Designing a minibinder against human BAZ2A

The starting design is a helical minibinder of 81 residues that rests its second helix against a portion of human bromodomain adjacent to zinc finger domain protein 2A (BAZ2A).

Target: GSGSGDVMRRRIATPEEVRLPLQHGWRREVRIKKGSHRWQGETWYYGPCGKRMKQFPEVIKYLSRNVVHSVRREHFSFSPRMPVGDFFEERDTPEGLQWVQLSAEEIPSRIQAITGKRG

Starting binder: MSEAEREYLALKAAHKRLLRALDEAKDRVRAEVGPIDPELAKELLQDISNAQNEAHSNHFQLVTEIAERGGISISDLESLQ

Predicted structure:
Amino acid sequence: GSGSGDVMRRRIATPEEVRLPLQHGWRREVRIKKGSHRWQGETWYYGPCGKRMKQFPEVIKYLSRNVVHSVRREHFSFSPRMPVGDFFEERDTPEGLQWVQLSAEEIPSRIQAITGKRG
Amino acid sequence: MSEAEREYLALKAAHKRLLRALDEAKDRVRAEVGPIDPELAKELLQDISNAQNEAHSNHFQLVTEIAERGGISISDLESLQ
Repeated sequence: GSGSGDVMRRRIATPEEVRLPLQHGWRREVRIKKGSHRWQGETWYYGPCGKRMKQFPEVIKYLSRNVVHSVRREHFSFSPRMPVGDFFEERDTPEGLQWVQLSAEEIPSRIQAITGKRG
Repeated sequence: MSEAEREYLALKAAHKRLLRALDEAKDRVRAEVGPIDPELAKELLQDISNAQNEAHSNHFQLVTEIAERGGISISDLESLQ
């Protein structure tokens, strides 16, 4: 067990909670690239209207203007380690540098790489 | 002023201070690492951006709990100055 009692009261969103917005027209994308020294990920949300949101306050503002009773702020996570939504990796392909969507089988190893290994 | 409102204002002030410190760290990365190693600077800036998003997530979850304990809507609580 790694949790702190006080911090754990806030509850890290579970994958089940994070999937809820996707059932209501939202999309969650994680963009992964290998930098010069390590792997990194960035999470984006797209609302039902197509608006892209790269930071949590944008989601909060969107929810304040578009009330959806079942979708609330606790259903969102910008952690690139949250295994929900579509994962894309920037790869050097014969056609050049391109984003390639990861399969379900590839996602766990990339999340481990972003977390910094430690088997 | 209620206990929930006092707790929210203290949390808001602490959150703003944390975000300012992270923004300052980004500024230092741009100034000190960017000219030397632009790719490392991009990586460090993304790390800090991810940390800012984590701070936002924790903040908004705490606000939700404060509102629940205080019997006040999140909207009313967040309208405080």

The early part of that helix makes mostly polar contacts with a target loop and strand spanning Gly35 to Glu42. Its later part covers target Phe56, Pro57 and Ile60 and reaches Arg10 and Arg11, while the third helix meets target Arg73. All structures and binding outcomes here are computed, with nothing measured in the laboratory. Each candidate alters the baseline, the best binder so far.

1. Is the binder improved by p.Ser57Phe? Binder Ser57 rests against target Phe56. Prediction: It appears so, and this becomes the baseline. The new ring keeps that contact and also reaches target Arg11, Ile12 and Ala13, probably burying surface that serine is too small to cover.

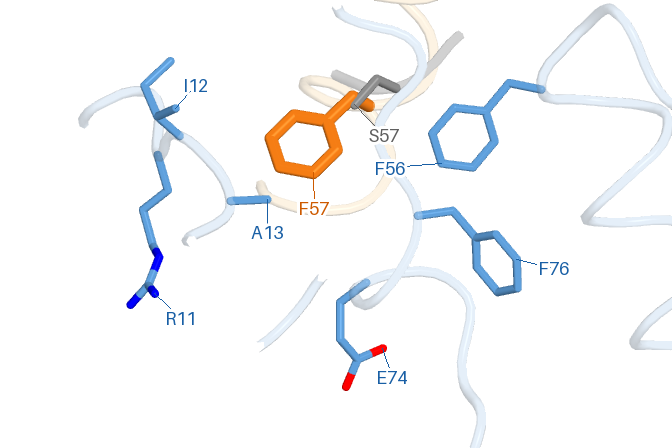
Binder p.Ser57Phe, with the old side chain gray, the new one orange, and target residues, including Arg11, Ile12, Ala13 and Phe56, blue. Here and below, any dashes link polar atoms that lie close in one sampled model; the description keeps to bonds found in a majority of the models.

2. Do p.Asn53Glu and p.Glu78Arg make a better binder? Binder Asn53 hydrogen-bonds to the backbone of target Phe56 and touches Phe78; binder Glu78 forms a salt bridge with target Arg73. Prediction: No, a far worse one, with no reliable placement on the target. Glutamate lacks asparagine's hydrogen-bond donor and arginine could repel target Arg73, so either may be responsible.

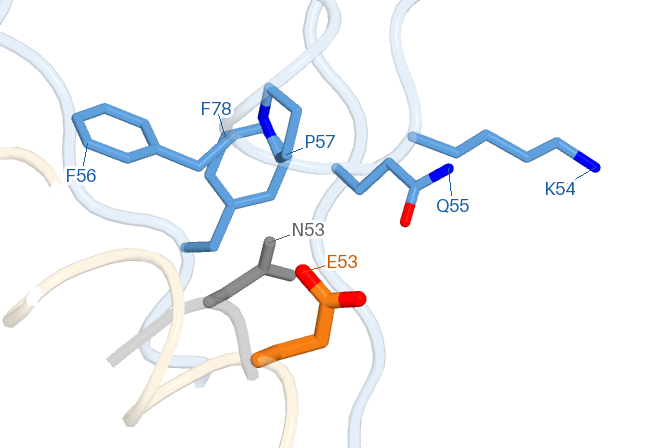
Binder p.Asn53Glu beside target Lys54, Phe56 and Phe78.

3. Is the candidate with p.His56Trp and p.Glu65Gln an improvement or a regression? Binder His56 lies against target Phe56 and Pro57, while Glu65 grazes target Met8 and Arg9. Prediction: An improvement, and both changes join the baseline. Tryptophan meets the same partners with a broader ring, and glutamine contacts target Arg9, hydrogen-bonding to its backbone. Either could help, although binder Glu43 slips off target Gln40.

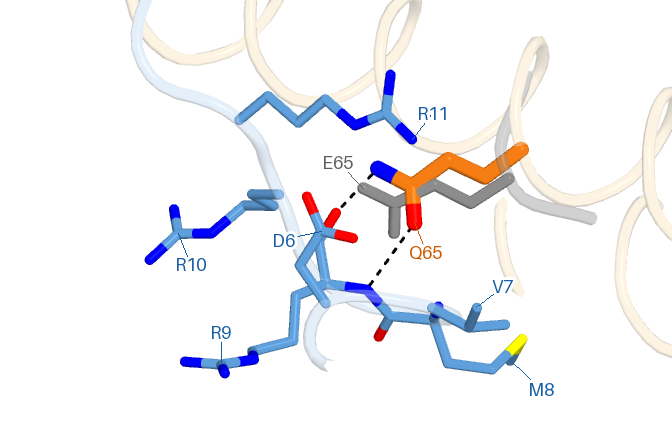
Binder p.Glu65Gln beside target Met8, Arg9 and Arg10.

4. Would p.Glu7Met and p.Arg69Val strengthen the grip? Binder Glu7, in the first helix, has no lasting target contact, and Arg69 only brushes target Met8. Prediction: No, binding stays roughly where it is, and the baseline stands. Neither replacement engages the target, which likely explains the indifference, though binder Glu43 regains contact with target Gln40.

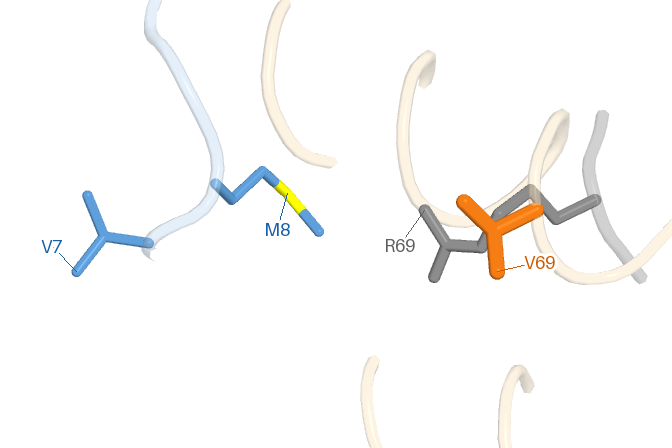
Binder p.Arg69Val near target Val7 and Met8.

5. With p.Ala10Glu and p.Asp23Glu, would the binder hold on more firmly? Both positions lie in its first helix, without stable target contacts. Prediction: No, about as firmly as before, so neither is kept. The glutamates also stay clear of the target, presumably too distant for their charges to matter.

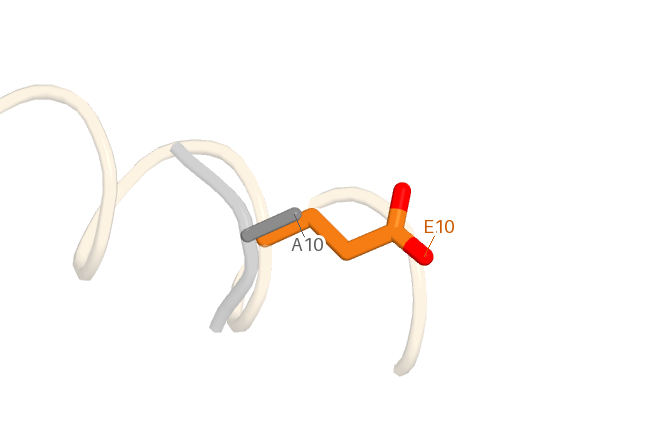
Binder p.Ala10Glu, with no target residue close enough to draw.

6. Is the binder improved by p.Asp47Tyr? Binder Asp47 forms a salt bridge with target Arg38 and a hydrogen bond with Gln40. Prediction: It appears not; binding worsens, and aspartate stays. Tyrosine only skims those two residues. A neutral ring seems a poor substitute for a carboxylate facing arginine.

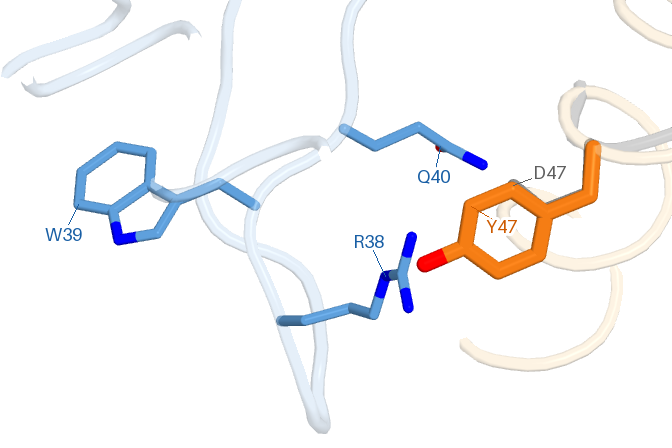
Binder p.Asp47Tyr beside target Arg38 and Gln40.

7. Do p.Glu7Val and p.Glu54Thr make a better binder? Binder Glu7 is away from the interface, and Glu54 lightly touches target Phe78 and Ser79. Prediction: No, a far worse one. Neither new residue holds a target contact. Elsewhere, binder Gln46 leaves target Gln40, and binder Asn53 loses a backbone bond to target Lys54. Valine and threonine branch near the backbone and might unsettle the helices, but the contacts do not explain so large a drop.

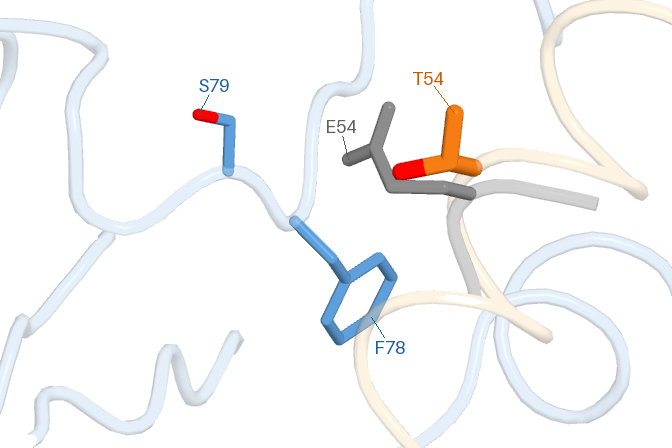
Binder p.Glu54Thr near target Phe78 and Ser79.

8. Is the candidate with p.Gln61His and p.Glu78Gln an improvement or a regression? Binder Gln61 now grazes target Arg11 and Glu74, while Glu78 pairs with target Arg73. Prediction: A large regression. Histidine settles against target Arg11, but uncharged glutamine hardly reaches Arg73, and the same Gln46 and Asn53 contacts of the binder vanish as in candidate 7. The missing salt bridge is a plausible cause, though histidine may contribute.

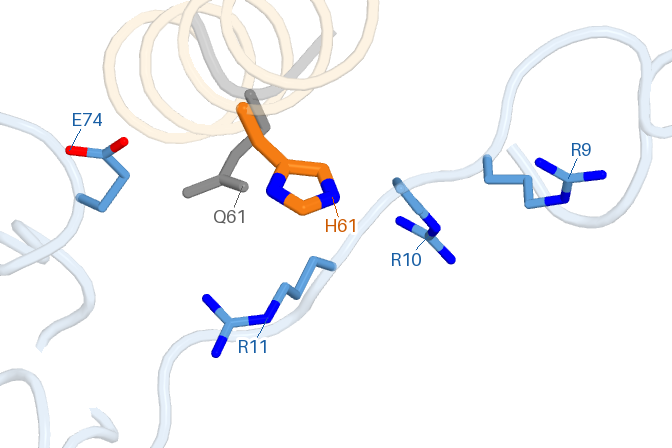
Binder p.Gln61His beside target Arg11 and Glu74.

9. Would p.Asn53Ser and p.Val63Ala strengthen the grip? Binder Asn53 bonds to the backbone of target Lys54 and Phe56 and touches Phe78; Val63 brushes target Arg73. Prediction: No, they weaken it greatly. Serine retains only a faint contact with target Phe78, alanine has none that lasts, and binder Glu43 rearranges its hydrogen bonds. Serine is probably too short to reach the backbone, although alanine's effect cannot be separated.

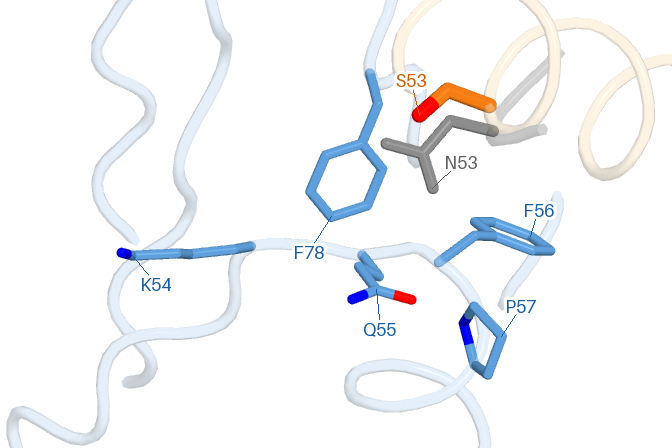
Binder p.Asn53Ser beside target Lys54, Phe56 and Phe78.

10. With p.Asn53Leu and p.Trp56Tyr, would the binder hold on more firmly? Binder Asn53 supplies those backbone bonds, and Trp56 covers target Phe56 and Pro57. Prediction: No, far less firmly, and no dependable arrangement of the complex emerges. Leucine's side chain cannot hydrogen-bond and tyrosine offers a smaller ring, so both could contribute.

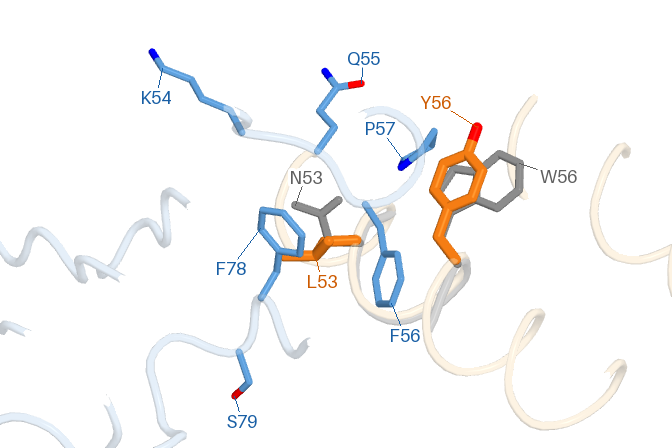
Binder p.Asn53Leu and p.Trp56Tyr, overlaid on the baseline's pose, beside target Lys54, Phe56, Pro57 and Phe78.

11. Is the binder improved by p.Trp56Met alone? Again, the outgoing tryptophan sits on target Phe56 and Pro57. Prediction: It appears not; binding worsens. Methionine touches both, while neighboring contacts shift: binder Phe57 gains target Phe76, and binder Asn53 loses its bond to target Lys54. This isolated change suggests that a broad, rigid ring suits the patch better than a flexible chain.

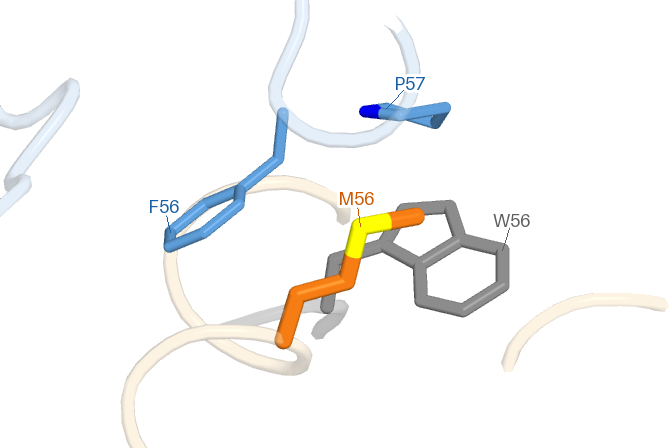
Binder p.Trp56Met beside target Phe56 and Pro57.

12. Do p.Phe60Ile and p.Glu78Thr make a better binder? Binder Phe60 nestles among target Phe56, Ile60 and Arg73, and binder Glu78 pairs with that same arginine. Prediction: No, a far worse one, whose position on the target is uncertain. Removing an aromatic face and a negative charge together may leave this region poorly matched, though their shares are unknown.

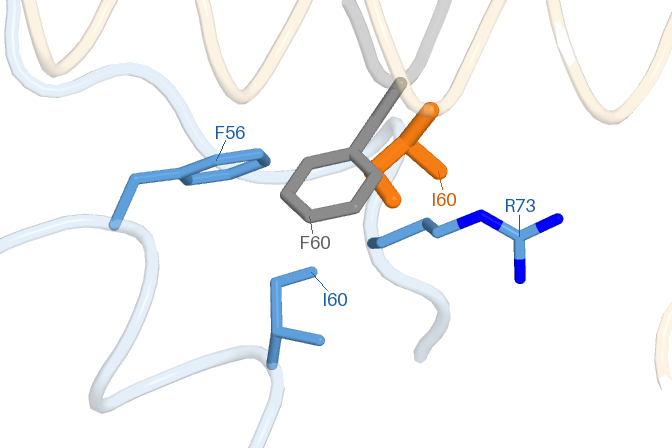
Binder p.Phe60Ile beside target Phe56, Ile60 and Arg73.

13. Is the candidate with p.Gln46Glu and p.Ile74Gly an improvement or a regression? Binder Gln46 lies against target Gln40 and Glu42, and Ile74 grazes target Arg73. Prediction: A large regression. Glutamate gains a salt bridge with target Lys33 but sits near the negative Glu42, while glycine makes no lasting contact. Charge repulsion or a loosened third helix could outweigh the new pairing.

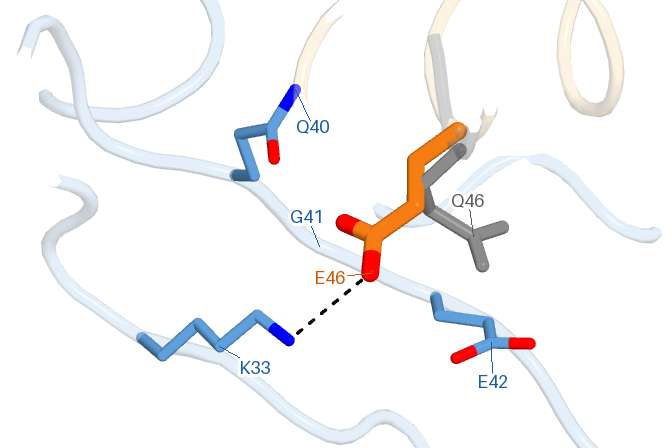
Binder p.Gln46Glu beside target Lys33, Gln40 and Glu42.

14. Would p.Glu43His and p.Trp56Val strengthen the grip? Binder Glu43 touches target Gly35 and hydrogen-bonds with Ser36 and Gln40; Trp56 covers target Phe56 and Pro57. Prediction: No, they weaken it greatly, leaving no trustworthy bound structure. Histidine may fail to reproduce the loop's hydrogen bonds, and valine offers much less surface than tryptophan.

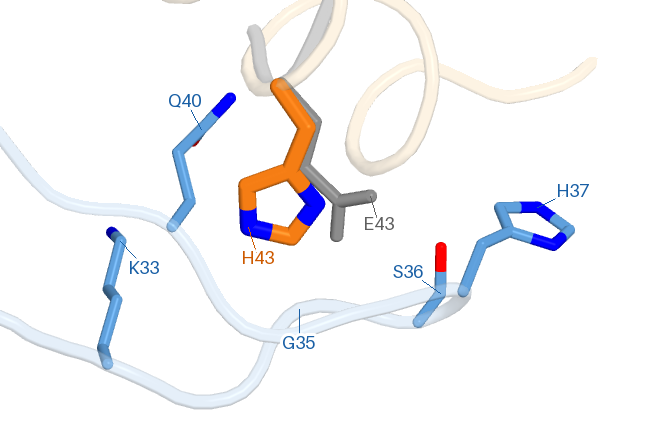
Binder p.Glu43His, overlaid on the baseline's pose, beside target Gly35, Ser36, His37 and Gln40.

15. With p.Gln46Asn and p.Thr64Asp, would the binder hold on more firmly? Binder Gln46 rests on target Gln40 and Glu42, while Thr64 just reaches target Arg73. Prediction: Yes, more firmly, and both changes enter the baseline. Asparagine hydrogen-bonds to target Gln40 and the Gly41 backbone, and aspartate forms a salt bridge with target Arg73, despite the nearby negative Glu74. Together these gains seem to outweigh the loss of hydrogen bonds from binder Glu43 and Asp47 to target Gln40, and from binder Asn53 to target Lys54.

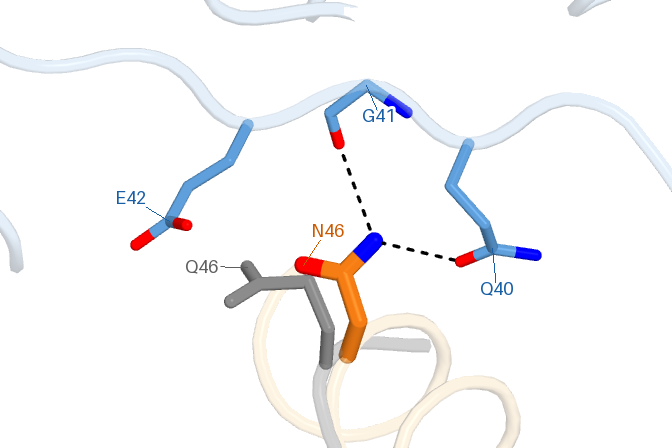
Binder p.Gln46Asn beside target Gln40, Gly41 and Glu42.

16. Is the binder improved by p.Asp37Leu and p.Asn58Leu? Binder Asp37, in a loop, brushes target His37, and Asn58 lies against target Arg10. Prediction: It appears not; binding worsens. Leu58 keeps its partner, but Leu37 has none, and binder Leu40 loses target His37. The loop change may disturb the start of the second helix, though neither change is tested alone.

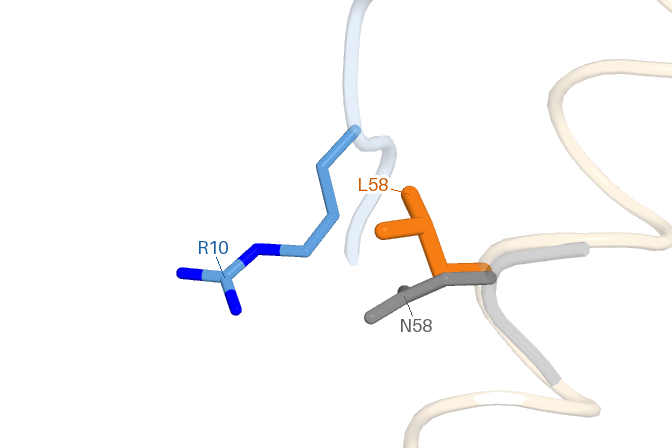
Binder p.Asn58Leu beside target Arg10.

The best design overall is candidate 15, which carries p.Gln46Asn, p.His56Trp, p.Ser57Phe, p.Thr64Asp and p.Glu65Gln. Its interface is modelled with confidence, and it is predicted to bind far better than the starting design.

Final binder: MSEAEREYLALKAAHKRLLRALDEAKDRVRAEVGPIDPELAKELLNDISNAQNEAWFNHFQLVDQIAERGGISISDLESLQ

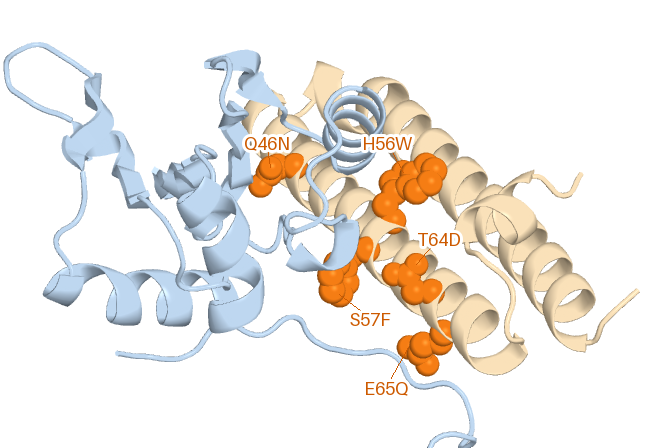
The final complex, with the target pale blue, the binder pale orange, and side chains that differ from the start as orange spheres.

For this target, the predictions favor aromatic binder residues around target Phe56: tryptophan at 56, and phenylalanine at 57 and 60. They also favor acidic residues facing target arginines, with binder Asp47 at Arg38, and binder Asp64 and Glu78 at Arg73. Hydrogen bonding completes the modelled interface: binder Glu43 meets the target's Ser36 loop, Asn46 and Asn50 the Gly41 backbone, Asn53 the Phe56 backbone, and Gln65 the Arg9 backbone.

Single changes support Asp47, Trp56 and Phe57 directly; the other preferences rest on paired changes or contacts alone. The predictions argue against shrinking the aromatic residues, replacing binder Asn53, removing the acidic partners of the arginines, or placing a negative charge at binder position 46, beside target Glu42. Changes to the binder's first helix, away from the interface, show no predicted benefit.